# A helical minibinder against a DUF4258 protein

The target is a DUF4258 domain-containing protein from the Patescibacteria group. Its binding site spans a helix, the neighbouring strands and several loop residues.

Target sequence, possibly one domain of the full protein: MKIIFTKHALEKFAVLESFGWKISKNKICQTLLKPRWSGKSNFGQGTAMDLVDKTHIIRVIFNKEKDENDDIIKVVTFHVARRGTYESTK

Starting sequence of the 70-residue minibinder: MTKEEFLARLRAEVRRDPSPSARYQLRAARRIRERARALGFSEREVTEILREFNYFMFEVADQEVLREYQ

Folding the sequences together gives this model.
């Protein structure tokens, strides 16, 4: 499995920090590898979620792509949300 | 002005001219911090305002990016 980021996704680290959330690239990768919750976005992209603290989650939105012998995860964007907003399937 | 009134104004401003760009989102955060301090909100309140606005920003700014990658 190979993880790549769009230009927008790479820029979101600074955006989240400016709003008060420090999120590392390692946190994004670990969330994709071992999500506590998963789902789909409103546009059908995959989502992977994990806690950033007791009341907040990181939510990573990605597309799956295929390159010869590799599965590729392309991170489109990510954001912090209140726990309970997205991780329930209902 | 209350925190809730300020947030409502900020949301209305974004709805009039939404932009998905990270540069816009960064500039918005800096301007919000400046405006909140000028209105006399405490640093705790400024942090709360930024976090509340960040939840909203994803809902209006990143959606165009998500559409592009359907």
């Amino acid at each position: 499995m190979k993880i790549i980021f769009t230009k927008h996704a790479l820029e979101k680290f600074a955006v989240l920090e400016s709003f008060g959330w420090k999120i590392s690239k390692n946190k994004i990768c670990q969330t994709l590898l071992k999500p506590r919750w998963s789902g789909k976005s409103n546009f059908g992209q995959g989502t992977a979620m994990d806690l950033v603290d007791k009341t907040h989650i990181i939510r990573v939105i990605f597309n799956k792509e295929k390159d010869e012998n590799d599965d590729i995860i392309k991170v489109v964007t990510f954001h912090v949300a209140r726990r309970g907003t997205y991780e329930s399937t209902k | 002005m209350t925190k809730e009134e300020f947030l409502a104004r900020l949301r209305a401003e974004v709805r009039r001219d939404p932009s998905p760009s990270a540069r816009y989102q960064l500039r918005a955060a800096r301007r919000i911090r400046e405006r909140a301090r000028a209105l006399g909100f405490s640093e705790r309140e400024v942090t709360e305002i930024l976090r509340e606005f960040n939840y909203f920003m994803f809902e209006v700014a990143d959606q165009e990016v998500l559409r592009e990658y359907q």

The binder's second helix lies against the target helix, from E11 to F19. Its third helix runs from target F19 and W21 across the strands and ends near the target's loop residue F43.

All structures and outcomes here are computed predictions, and experiments might show otherwise. Each design adds one mutation to the current lead, initially the starting sequence, and is compared with that lead.

## The central interface and the target helix

Binder mutation F58L is predicted to weaken binding. The phenylalanine, midway along the third helix, rests against target I61 and H79, whereas leucine reaches only H79. Binder L26 also loses its contact with target A14. The smaller side chain probably cannot span both strand residues as the ring does, and F58 stays.

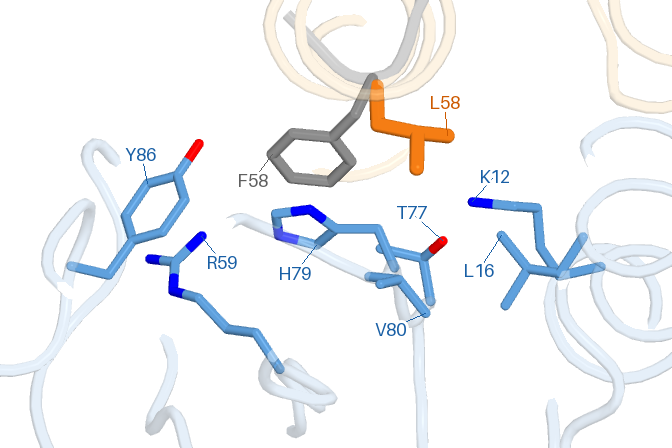
F58L, with the old side chain in gray, the new one in orange and target residues, including K12, L16 and H79, in blue. These views use one predicted model apiece and draw its polar contacts as dashes; the discussion ignores those that don't recur across predictions.

A22W, in the binder's second helix, leaves predicted binding about the same. Alanine already touches target E11, and tryptophan keeps that contact while adding a hydrogen bond to it. The new bond may do little more than replace bonds to water. The mutation is not carried forward.

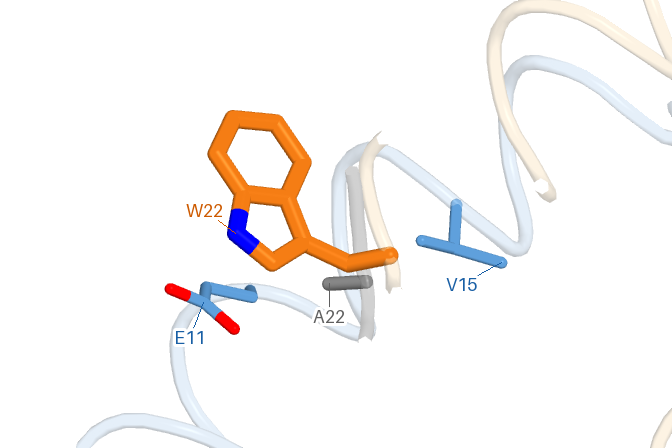
A22W beside target E11 and V15.

With N54Q, in the binder's third helix, predicted binding is much stronger. Asparagine touches only target F19, while glutamine lies against L16, F19 and W21 and forms a hydrogen bond to the backbone of V80. Nearby, binder R51 gains a backbone-to-backbone hydrogen bond with target F19 and a contact with G20, and binder M57 now meets F19.

One extra methylene group appears to carry the amide within reach of a backbone partner while covering more nonpolar surface. This design becomes the current lead.

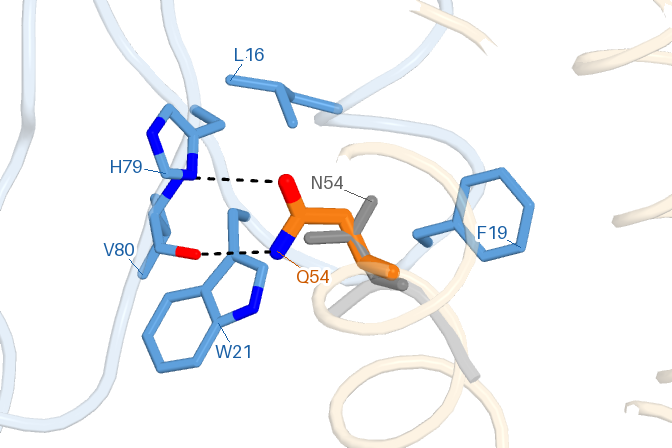
N54Q among target L16, F19, W21, H79 and V80.

A29G, in the binder's second helix, scores below the current lead. The alanine methyl group sits against target S18 and F19, which glycine hardly reaches. Binder R51 also loses its hydrogen bonds to the target backbone at F19 and G20, along with its packing against G20. Removing the methyl probably loosens a close fit, and glycine may also make the helix less stable. A29 is retained.

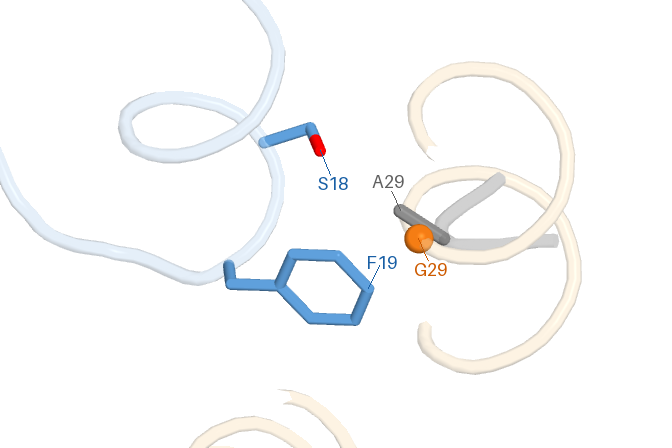
A29G next to target S18 and F19.

## The edges of the site

Y69E, near the end of the binder's third helix, makes no appreciable difference to predicted binding. Tyrosine contacts target T6 and V76. Glutamate gives up T6, keeps V76 and forms a salt bridge with target K74, while the hydrogen bond from the binder backbone to target N63 persists. The new charge pair may offset the lost packing, and the lead keeps Y69.

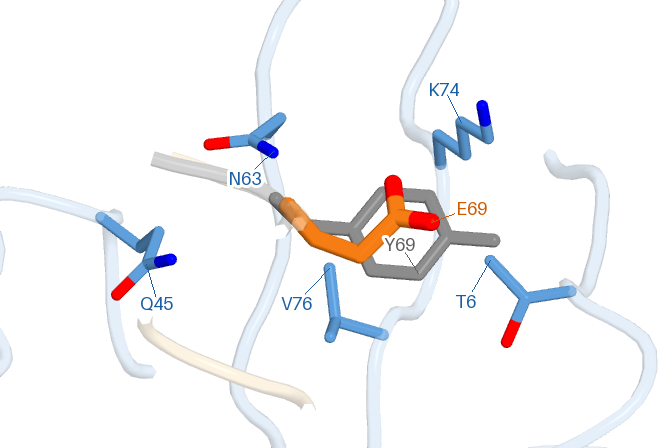
Y69E with target T6, Q45, N63, K74 and V76.

The binder carrying A22R scores about level with the current lead. Like alanine, arginine rests against target E11, but no salt bridge appears despite their opposite charges. Small, aromatic and cationic side chains all fare alike here, suggesting that the target asks little of this position. Alanine remains.

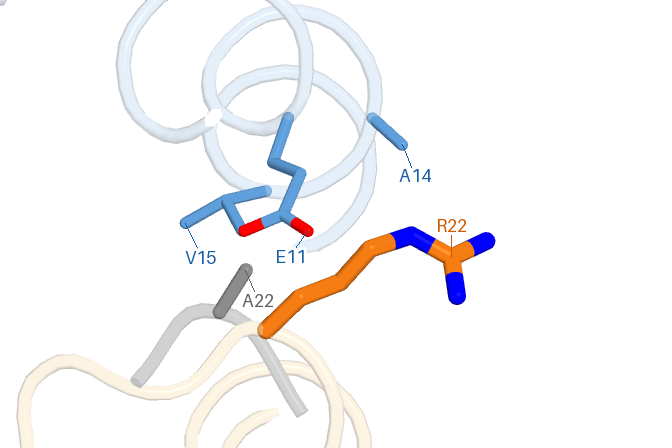
A22R near target E11, A14 and V15.

Predicted binding is essentially unchanged by Q70M, at the binder's C-terminus. Glutamine and methionine both lie against target F43. A nonpolar side chain generally suits an aromatic neighbour, but this terminal loop residue may be too mobile to profit from it. The lead retains Q70.

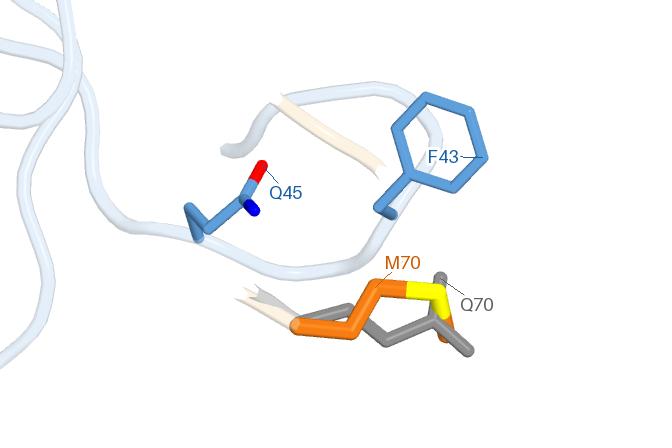
Q70M alongside target F43 and Q45.

## Around target F19 and R82

L50F, in the binder's third helix, is predicted to weaken binding greatly. Both side chains contact target F19, but the surroundings change. Binder R33 loses its hydrogen bond to the backbone of target S18, and binder R51 loses those to F19 and G20.

There are gains too: binder Q54 forms a hydrogen bond to target W21, and binder Y55 and F58 touch target H56 and L16, respectively. The bulkier ring plausibly shifts the binder away from the backbone at the end of the target helix, costing more than these contacts return. Leucine is kept.

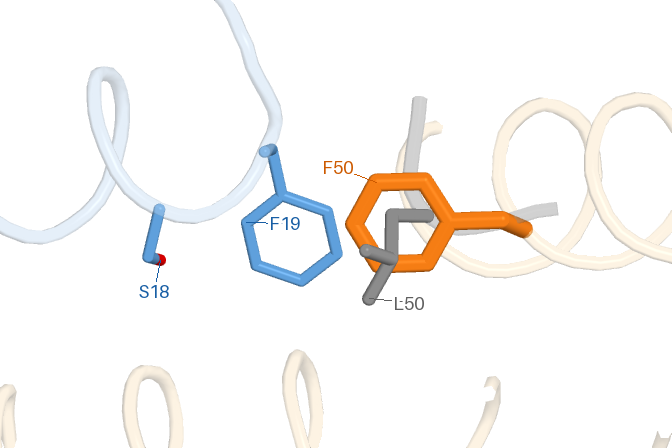
L50F beside target S18 and F19.

M57R, further along the same binder helix, has little effect on predicted binding. Methionine lies against target F19, whereas arginine only grazes it. This particular contact with the ring therefore seems to contribute little, and the lead continues with M57.

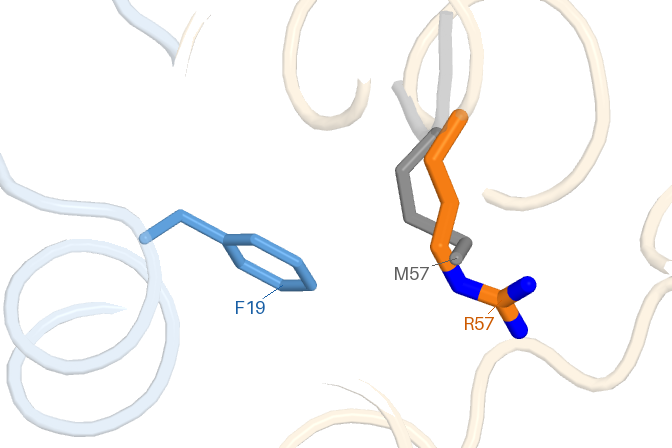
M57R with target F19.

Binder mutation E52Q is inferior by the score. Glutamate forms a salt bridge with R82 on a target strand, while glutamine finds no lasting partner on the target. Because the two side chains are nearly the same size and shape, the loss of negative charge is the likely cause. E52 stays in place.

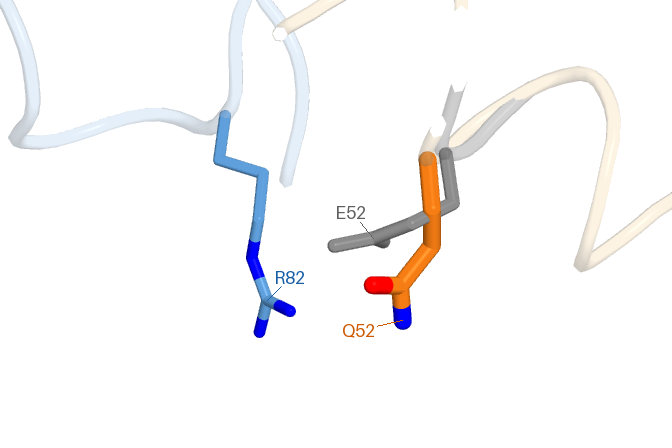
E52Q with target R82.

F53M, at the next binder position, is predicted to strengthen binding. Methionine contacts target F19, as phenylalanine does. Elsewhere, binder R51 loses its backbone hydrogen bond with target F19 and its packing against G20, and binder D62 loses a hydrogen bond to target H8.

These contacts do not explain the improvement, although a flexible side chain might settle against F19 more easily than a rigid ring. The mutation is carried forward, making N54Q+F53M the current lead.

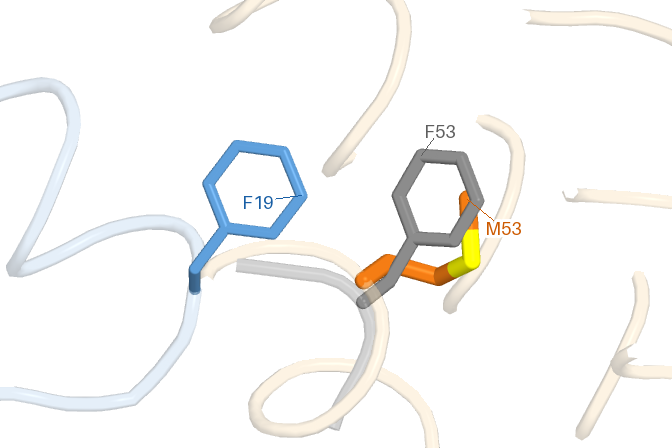
F53M next to target F19.

## Along the target helix and out to the binder's C-terminus

Predicted binding is weaker with D62K, in the binder's third helix. Aspartate pairs with target K12 in a salt bridge, whereas lysine merely brushes target Y86. Binder F58 also loses touch with target I61, though binder Y55 gains contacts with target W21 and H56, and binder V65 with target T77. Reversing the charge probably turns attraction to K12 into repulsion, which the added packing does not offset. The lead keeps D62.

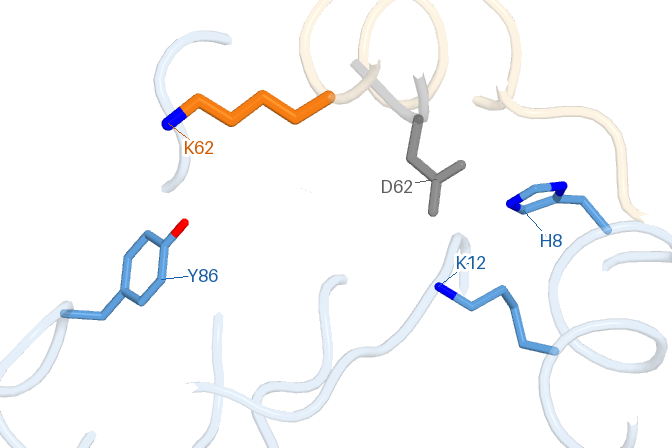
D62K among target H8, K12 and Y86.

Q25I, in the binder's second helix, scores far below the current lead. Glutamine touches target V15, and isoleucine touches both V15 and F19. Binder D62 even gains hydrogen bonds to target H8 and T77, so the contacts leave the result unexplained. One possibility is that isoleucine, which branches close to the backbone, fits awkwardly between the helices. Q25 is retained.

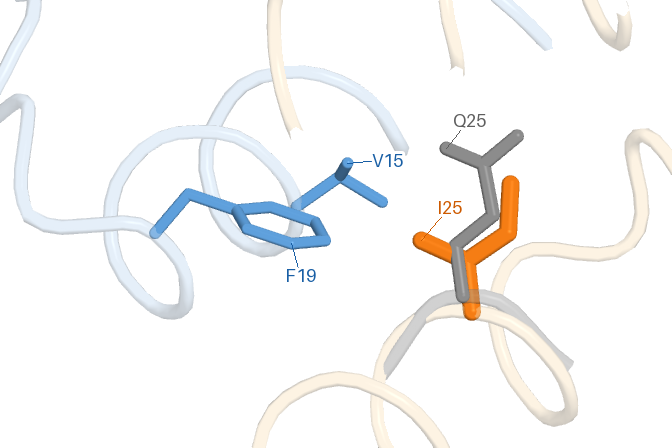
Q25I beside target V15 and F19.

R67A, late in the binder's third helix, is roughly neutral for predicted binding. Alanine preserves the contact that arginine makes with target F43, which suggests that the long chain and its charge add little here. The mutation is not adopted.

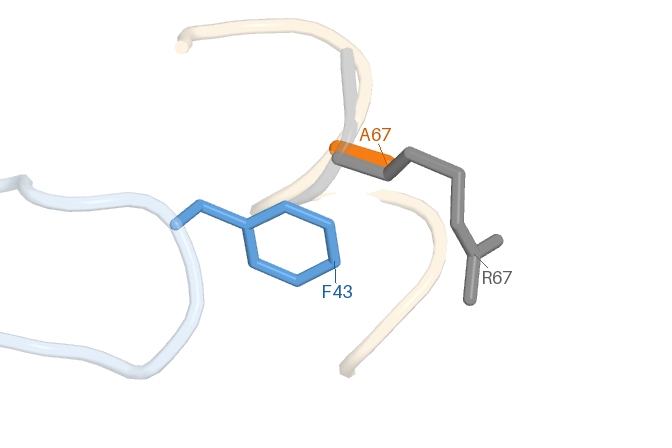
R67A with target F43.

The binder with A29L is far inferior by the score. Alanine meets both target S18 and F19, but leucine meets only F19. Binder Q25, M53 and Y55 also lose their contacts with target V15, F19 and V80, respectively. The larger side chain probably wedges the surfaces apart. Together with the glycine result, this points to a space about the size of a methyl group, and alanine stays.

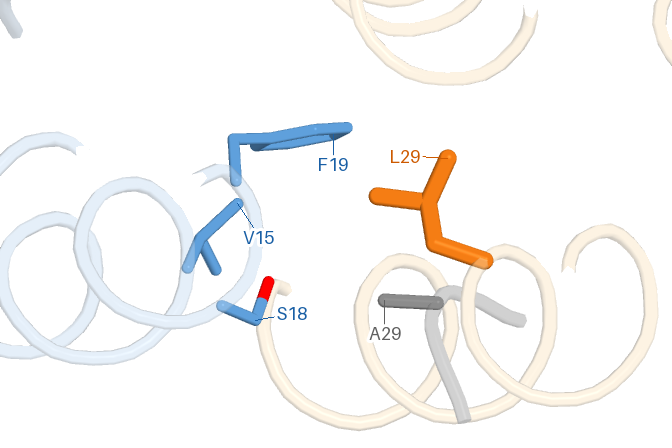
A29L near target V15, S18 and F19.

Binder mutation Y69F scores on a par with the current lead. Either ring lies against target T6 and V76, and the residue's backbone keeps its hydrogen bonds to target Q45 and N63. Binder Q25 loses contact with target V15 at no evident cost. As with glutamate at this position, the preserved backbone bonding and V76 contact may account for the tolerance. Tyrosine remains.

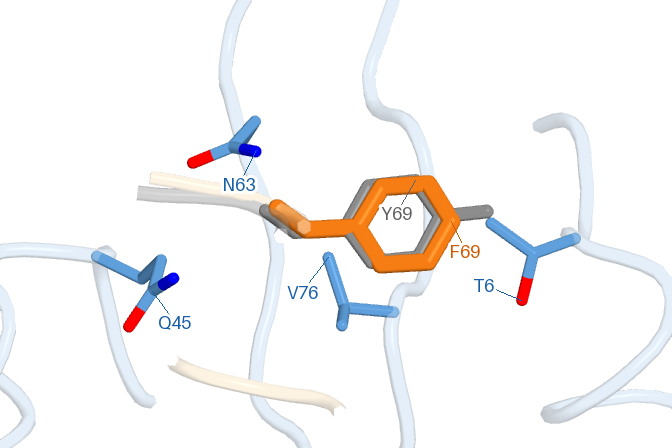
Y69F with target T6, Q45, N63 and V76.

## The interface as a whole

The best design of the series is N54Q+F53M, whose predicted binding is much stronger than that of the starting sequence. Its interface is modelled with confidence.

Final sequence: MTKEEFLARLRAEVRRDPSPSARYQLRAARRIRERARALGFSEREVTEILREMQYFMFEVADQEVLREYQ

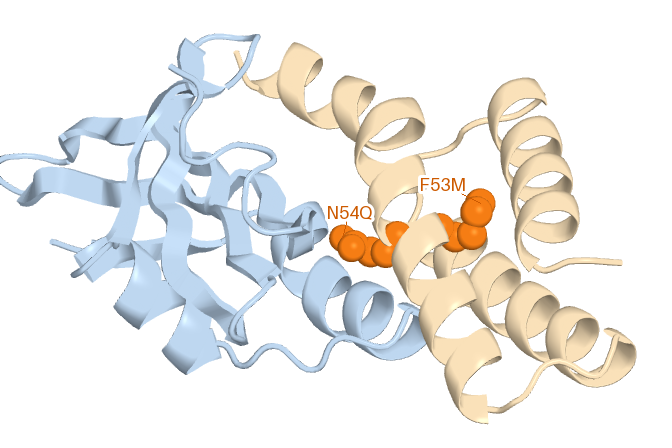
The whole final complex, with the target in pale blue, the binder in pale orange and the side chains changed by N54Q+F53M as orange spheres.

The predictions favor a binder that surrounds target F19 with side chains of closely matched size. The largest gain comes from glutamine at binder position 54, which lies against target L16 and F19 and reaches the backbone of V80. Around it, the binder does best with methionine at 53, leucine at 50, alanine at 29 and glutamine at 25. Over the strands, phenylalanine at binder position 58 is preferred to leucine and spans target I61 and H79. Acidic side chains are favored at binder positions 52 and 62, opposite target R82 and K12.

The same predictions argue against adding bulk at binder positions 29 and 50, placing glycine at 29 or isoleucine at 25, and removing either salt bridge. Binder positions 22, 57, 67, 69 and 70 accept the substitutions tried without benefiting from them. Against this target, an added contact is a poor guide to predicted binding, and fit around F19 and complementary charge appear to matter more.